A nanobody against a neomenthol dehydrogenase-like protein

How does a binder hold on to a surface where greasy side chains sit among charges and exposed backbone? Covering the grease can pay, but every polar group buried along the way gives up water and needs a new partner. That is the problem posed by our target, a (+)-neomenthol dehydrogenase-like protein from Pentapetalae, possibly just one domain of it. All structures and binding outcomes here are computational estimates, and none has been measured.

Here is the target: MAETITTPATNRFAVVTGANKGIGLEICRQLASNGVMVVLTARDEKRGIEAVEKLKASGLSDHVVFHQLDVGEPDSIASLADFIKTQFGKLDILV

And here is the starting nanobody: QVQLQESGGGLVQAGGSLRLSCAASGRTSDFEGTGWYRQAPGKERELVATILDNGMTPYADSVRGRFTIARDNAKNTVYLQMNSLNPEDTAVYYCNALLRPERGGRTIPYWGQGTQVTVSS

Predicted starting complex, target first:
Amino acid sequence: MAETITTPATNRFAVVTGANKGIGLEICRQLASNGVMVVLTARDEKRGIEAVEKLKASGLSDHVVFHQLDVGEPDSIASLADFIKTQFGKLDILV
Amino acid sequence: QVQLQESGGGLVQAGGSLRLSCAASGRTSDFEGTGWYRQAPGKERELVATILDNGMTPYADSVRGRFTIARDNAKNTVYLQMNSLNPEDTAVYYCNALLRPERGGRTIPYWGQGTQVTVSS
């Protein structure tokens, strides 16, 4: 029995740090499956884009976008903050 | 070169509706997202709604349920349907397009000239 039940879009926005693999990637998958709009972040742009493509193959492409983030770099943090402000206007969930 | 042309602004009574249009030209296949911002006198420019390439449509909480953003790819035009307008919606509305950069993954924003929306009580 295949389930295609998804939660309706919630207009809730999340950022997930270190999310190109492992626990972070699974958190992105679960949030997106529940209708949350997710910004998947990773230090390595190529690996982060690959992670989004994996979620896209699972049918979640309209709930996930990638943004680069290096938490050790103030300019990188500021760039993400600007992206969130300009594209989403708020942030509800930070992981 | 990216060009954005807004239209549809004007004067409307409270409770009324307006539809804004943003016609885009130049590098439209490179757009990551297109959206609407507004700026009331003495306030910062704030996001109203965005439609991203993947179909995601974030809205500001203040307009959710009243405003709808939609895209017509054949015309390279994004629309903002504004219903149940109130005087607090009075602002200059700016179209914004986000251009995918070559390398690095960062977006590049482009802005229109703005269109005035005035909602009278």

Numbering runs sequentially along each chain, with no antibody scheme. The site spans the target's helix around Asp75 to Phe88 and the neighbouring strands. At the start, the binder's CDR2 lies over a hydrophobic patch of Phe13, Met37, Val65 and Phe88, while its framework residues Tyr37 and Leu47 meet the end of the helix. Each variant is made from the running best and compared with it, and every replacement is in the binder.

We begin with Glu32Asp + Asn54Leu. Glu32, in CDR1, grazes the target's Phe83, and Asn54, in CDR2, brushes its Ser61, Val64 and Val65. The pair is predicted to be severely damaging. The model finds no reliable docking arrangement, and such faint original contacts do little to explain why.

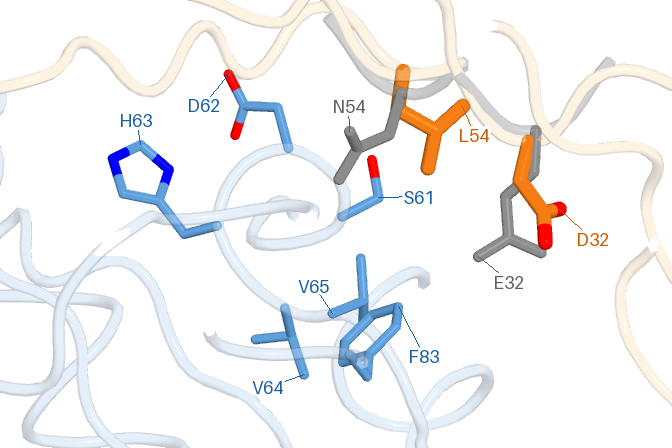
Glu32Asp + Asn54Leu near the target's Ser61 to Val65 and Phe83, with old side chains gray, new ones orange and target residues blue. Here and below, any dashes link polar atoms that lie close in one sampled model; the text goes by what most predictions agree on, which may be fewer bonds.

Next comes Pro58Thr + Leu98Val. Pro58 rests against the target's Phe13, Met37 and Phe88, and Leu98, in CDR3, against its Gln87. This variant ranks worse, with its placement uncertain. Losing the proline ring or shortening the leucine could each loosen the fit.

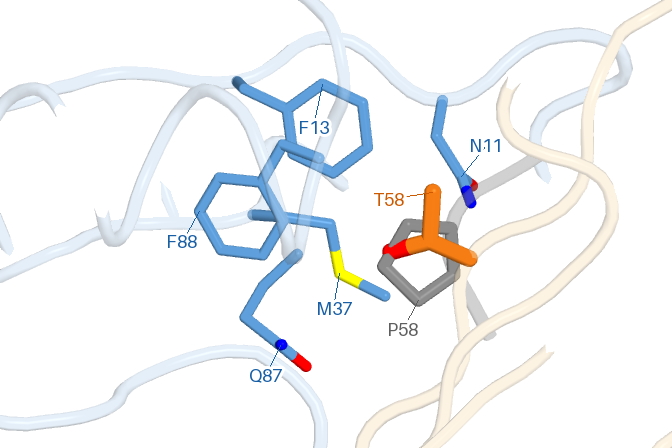
Pro58Thr beside the target's Phe13, Met37 and Phe88.

Gly104Met + Gly105His puts side chains on two CDR3 glycines that have no lasting contact with the target. The model predicts that this is tolerated, with little change in rank. His105 now meets the target's Asp75 and hydrogen-bonds through its backbone to Ser79, while Met104 stays free. New contacts need not bring a net gain, and we keep the glycines.

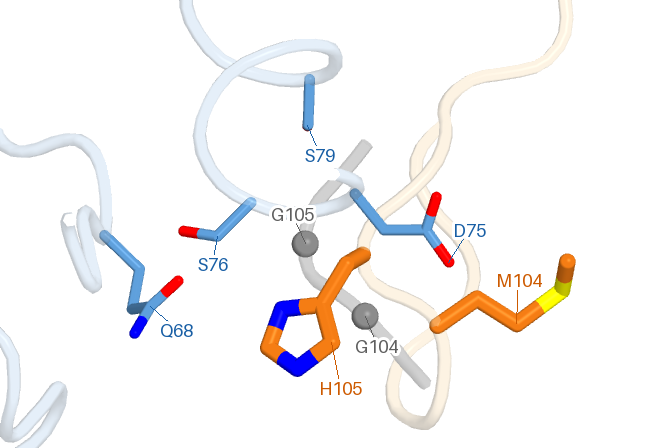
Gly104Met + Gly105His near the target's Asp75, Ser76 and Ser79.

Met56Ala trims a CDR2 side chain that nestles among the target's Met37, His63, Val64, Val65 and Phe88. By the model, the variant is less likely to bind, and it has no dependable pose. A lone methyl group probably cannot fill the space that methionine occupies.

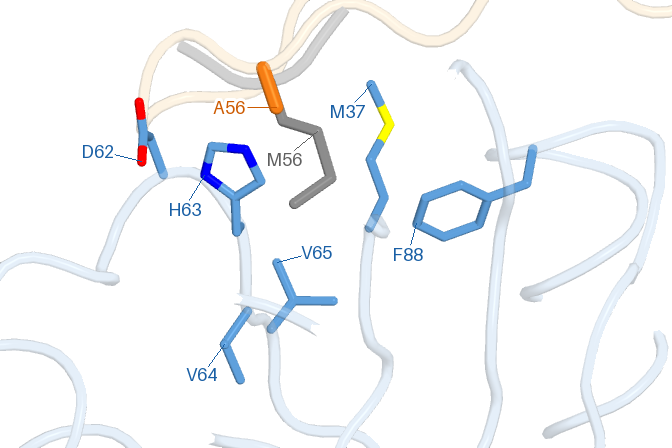
Met56Ala among the target's Met37, His63, Val65 and Phe88.

Now take Thr50Ser + Thr57Ile, both in CDR2. Thr50 hydrogen-bonds to the backbone of the target's Gln87, and Thr57 only skims its Met37. The ranking hardly moves. Ser50 preserves the bond, as its hydroxyl allows, and Ile57 remains peripheral. Elsewhere, gains such as binder Leu52 reaching Val65 come with losses, including the salt bridge from binder Asp61 to Lys90. Neither replacement is kept.

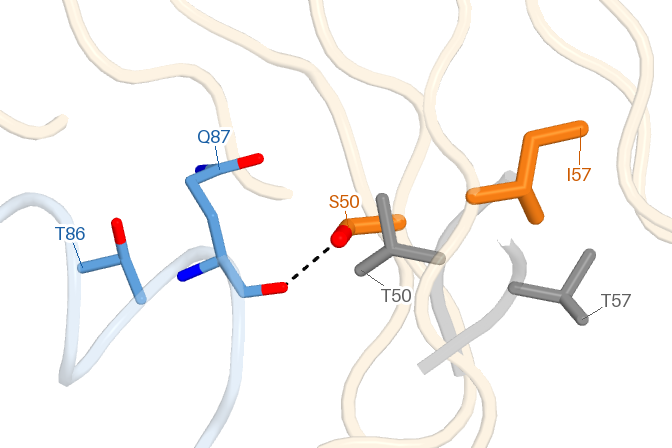
Thr50Ser + Thr57Ile with the target's Thr86 and Gln87.

Asn54Leu returns on its own, at the position that brushes the target's Ser61, Val64 and Val65. It is predicted to impair binding, and the complex is poorly defined. The amide may supply a polar interaction that leucine cannot. The drop is smaller than with Glu32Asp included, which suggests that the aspartate carries its own cost.

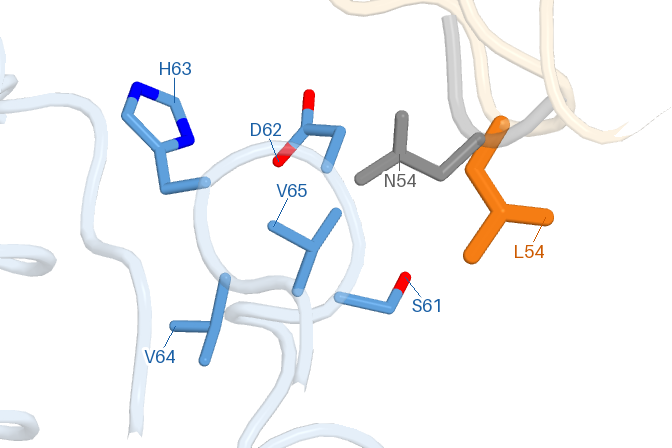
Asn54Leu beside the target's Ser61 to Val65.

With Met56Tyr, an aromatic ring replaces the methionine lying between the target's Met37, Phe88 and the stretch from His63 to Val65. This ranks worse, and no convincing pose emerges. Taken with the alanine result, it suggests a space that suits a long, flexible chain better than a stub or a rigid ring.

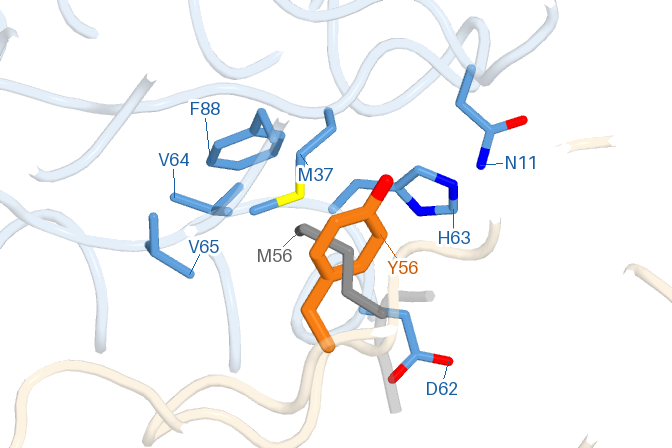
Met56Tyr among the target's Met37, His63, Val65 and Phe88.

Gly104Arg adds a positive charge at a CDR3 position with no regular partner on the target. It is predicted to be tolerated, without benefit. The arginine finds no partner either, presumably staying in solvent, and binder Leu47 slips off the target's Gly89. The starting design remains the running best.

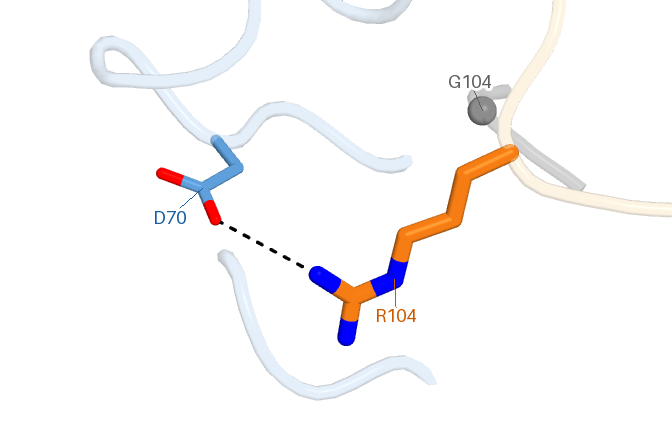
Gly104Arg with the target's Asp70.

Consider Thr50Asp + Tyr59Phe. Thr50 bonds to the target's Gln87 backbone, and Tyr59, also in CDR2, uses its own backbone to bond to Asn11. The variant is far less likely to bind, by the model, which cannot place it with assurance. Phenylalanine could still make a backbone bond, so suspicion falls on burying aspartate's charge near a carbonyl, though the effects are not separated.

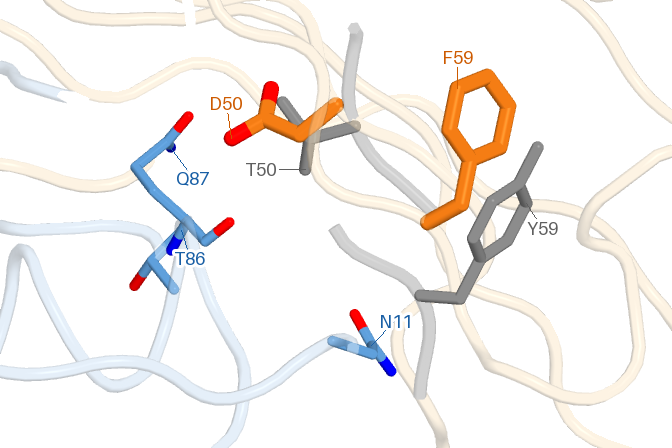
Thr50Asp + Tyr59Phe near the target's Asn11, Thr86 and Gln87.

Leu98Phe + Arg106Phe introduces two rings into CDR3, where Leu98 leans on the target's Gln87 and Arg106 just reaches its Ser79. The prediction is heavy damage, with no settled binding mode. Bulky hydrophobic rings may be a poor match for this largely polar stretch of helix.

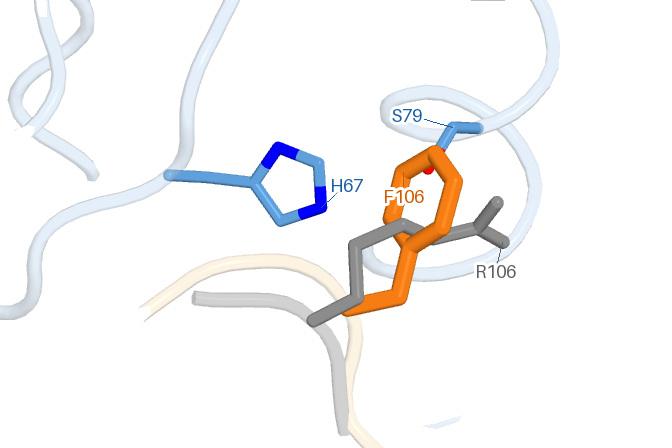
Arg106Phe near the target's His67 and Ser79.

Thr50Val + Tyr59Gly revisits the residues bonded to the target's Gln87 and Asn11. It ranks far worse and yields no trustworthy complex. Valine has threonine's shape without its hydroxyl, and glycine may loosen the backbone. Either could be responsible.

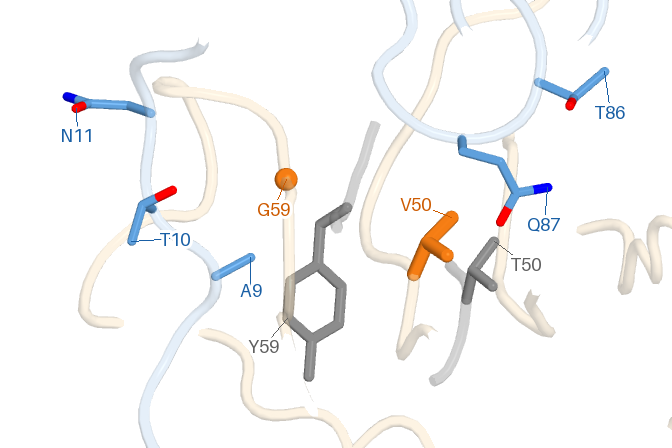
Thr50Val + Tyr59Gly near the target's Asn11, Thr86 and Gln87.

In Thr50Arg + Pro58Gln, long polar chains replace the threonine at the target's Gln87 and the proline on its Phe13, Met37 and Phe88. Binding is predicted to be greatly impaired, and the docking is unresolved. Arginine may crowd the helix end, while glutamine brings an amide onto a greasy surface.

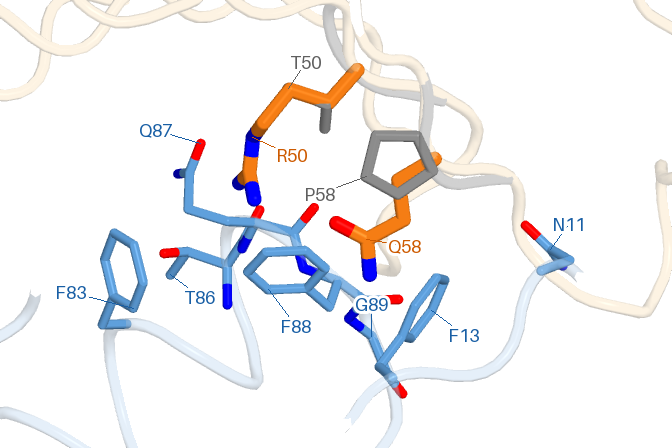
Thr50Arg + Pro58Gln near the target's Phe13, Gln87 and Phe88.

Pro58Arg + Arg103Pro changes that same proline on the hydrophobic patch, along with a CDR3 arginine that stays clear of the target. The result ranks worse, again without a clear pose. A charge against phenylalanines is a plausible cause, although the new proline could also distort CDR3.

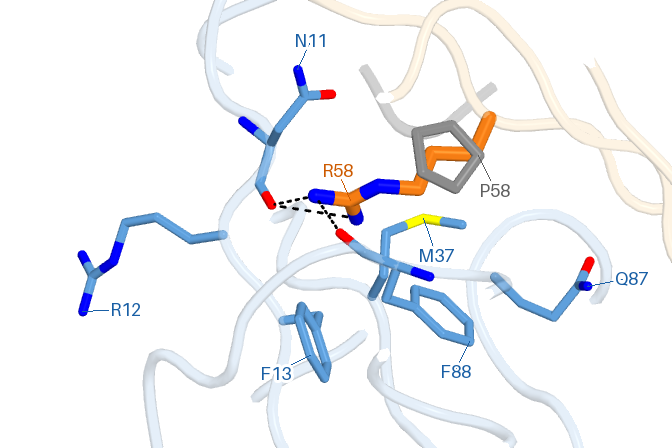
Pro58Arg beside the target's Phe13, Met37 and Phe88.

Asn54Gly + Pro58Ala shrinks both the light contact near the target's Val64 and the ring against its Phe13, Met37 and Phe88. The model judges this much less likely to bind and leaves its position in doubt. Both replacements remove surface and add backbone freedom, which may unsettle CDR2.

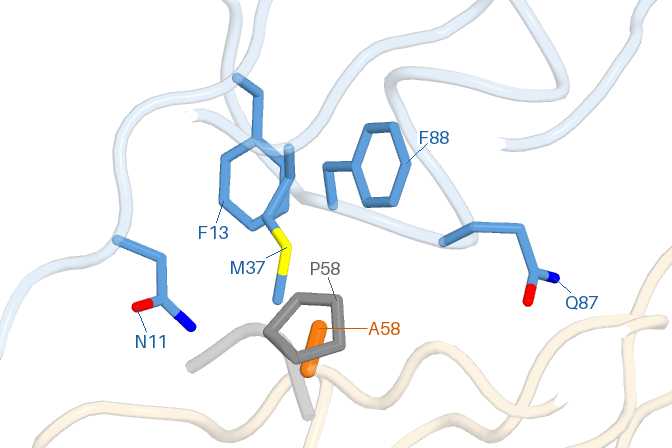
Pro58Ala beside the target's Phe13, Met37 and Phe88.

We turn to Arg100Lys + Pro109Asn, at two CDR3 positions that make no consistent contact. The pair is predicted to be advantageous and becomes the running best. Lys100 stays free and Asn109 merely grazes the target's Thr86. However, binder Leu98 now meets Asp82, and binder Thr107 rests on Ser79 with a backbone hydrogen bond, although the salt bridge to Lys90 goes. The benefit may be indirect, with the loop settling differently against the helix.

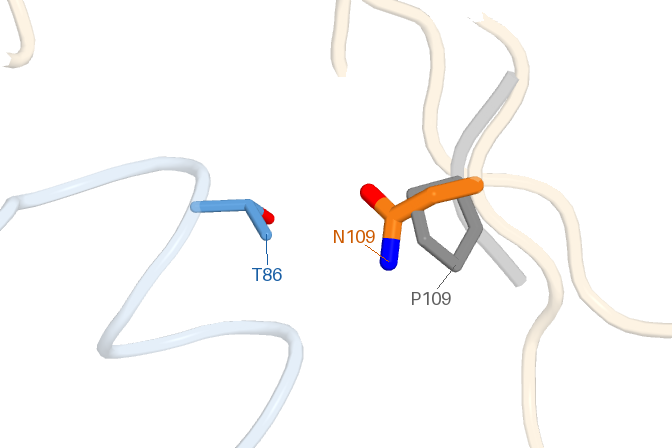
Pro109Asn beside the target's Thr86.

On that background comes Glu32Tyr + Thr107Ser. Glu32 now hydrogen-bonds to the target's His67 and touches its Phe83, while Thr107 bonds to its Ser79 and Asp82. This is predicted to improve binding, and both replacements carry forward. Tyr32 lies against His67 and Phe83, whereas Ser107 retains only a faint touch on Ser79. The Lys90 salt bridge returns, and binder Leu98 leaves Asp82. Ring against ring is an appealing explanation, but tyrosine is not tested alone.

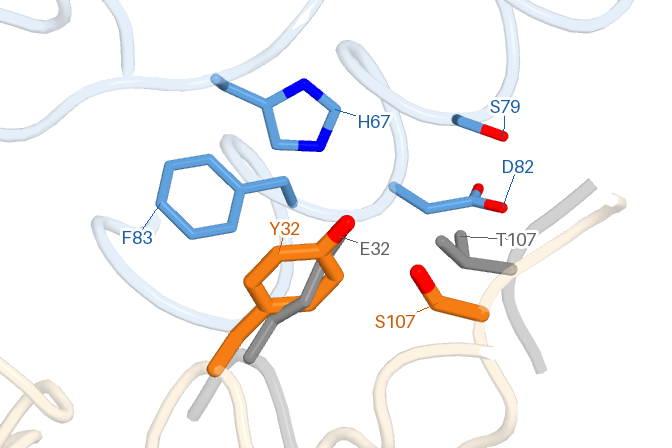
Glu32Tyr + Thr107Ser with the target's His67, Ser79, Asp82 and Phe83.

Then we have Asn54Met + Ile108Ser. In the running best, Asn54 hydrogen-bonds to the target's Val64 backbone and touches its Val65, while Ile108 has no stable contact. The variant ranks worse. Met54 lies on Val65 and Phe66 and bonds through its backbone to the target's Lys56, but the Val64 bond is gone. The Lys90 salt bridge also goes, while CDR3 gains contact with Ser79 and Asp82. As with leucine, losing the amide may be the cost, though Ser108 could contribute.

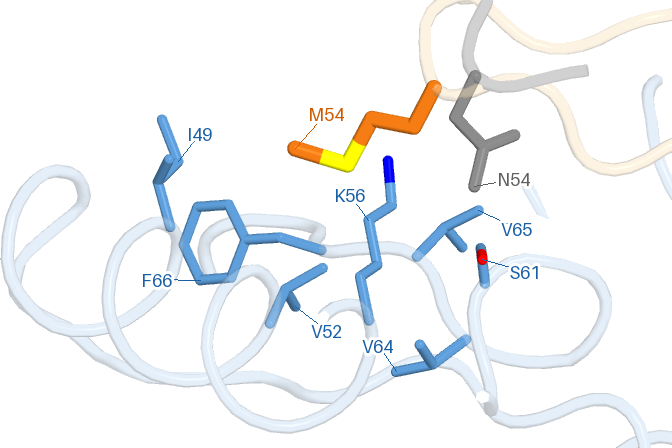
Asn54Met near the target's Lys56, Val64, Val65 and Phe66.

Tyr32Leu + Arg106Lys alters the ring on the target's His67 and Phe83, and an arginine that now rests on its Ala78 and forms a salt bridge with its Asp82. The model predicts impaired binding. Neither new side chain holds a contact. Hydrophobicity alone seems not to replace the ring, nor charge alone the longer, forked arginine, but we cannot divide the blame.

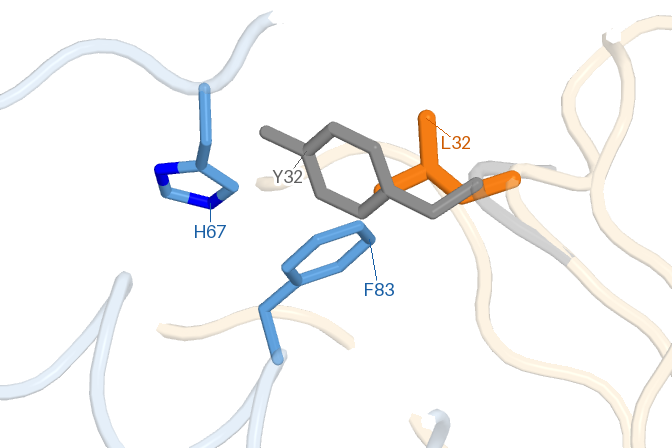
Tyr32Leu beside the target's His67 and Phe83.

Tyr59Asn replaces the CDR2 residue whose backbone bonds to the target's Asn11. It is predicted to be advantageous, and we keep it. Asn59 hydrogen-bonds to the target's Phe88 backbone instead. The binder's Asn96 gains a bond to Gln87, and its Leu98 and Ser107 engage Asp82, while contacts with Met37, Lys85 and Gly89 are lost. A short amide probably suits the exposed backbone at the helix end, letting the binder sit closer along the helix.

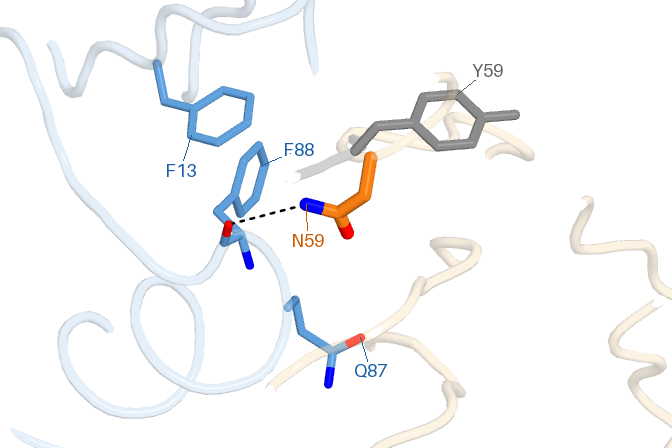
Tyr59Asn with the target's Phe13, Gln87 and Phe88.

The overall best therefore carries Glu32Tyr + Tyr59Asn + Arg100Lys + Thr107Ser + Pro109Asn. It ranks far better than the start, and the model is confident of its interface.

Its sequence is: QVQLQESGGGLVQAGGSLRLSCAASGRTSDFYGTGWYRQAPGKERELVATILDNGMTPNADSVRGRFTIARDNAKNTVYLQMNSLNPEDTAVYYCNALLKPERGGRSINYWGQGTQVTVSS

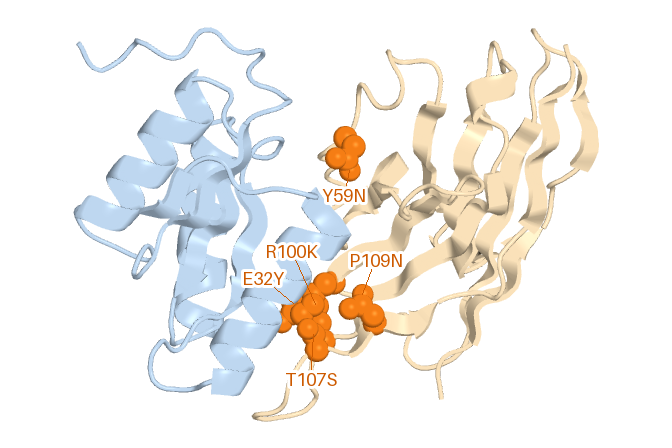
The final complex, with the target pale blue, the binder pale orange and side chains that differ from the start as orange spheres.

So what does this target want? The predictions favor a hydrophobic centre around its Phe88, covered by the binder's Leu47, Leu52, a flexible Met56 and a compact Pro58. Around that centre, they favor neutral hydrogen-bonding groups facing the target's backbone: Tyr37 to Thr86, a small hydroxyl at position 50 to Gln87, Asn54 to Val64 and Asn59 to Phe88. They also favor an aromatic residue at binder position 32 against His67 and Phe83. Along the helix, the preferred CDR3 offers Asn96 and Leu98 to Gln87, Arg106 to Asp82, and Ser107 to Ser79 and Asp82, although much of this evidence comes from paired replacements.

The predictions argue against alanine or tyrosine at binder position 56 and a greasy side chain at 54. With less certainty, they discourage replacing Pro58, Leu98 or Arg106, or giving up the hydroxyl at 50. Larger side chains at 104 and 105 bring no predicted gain.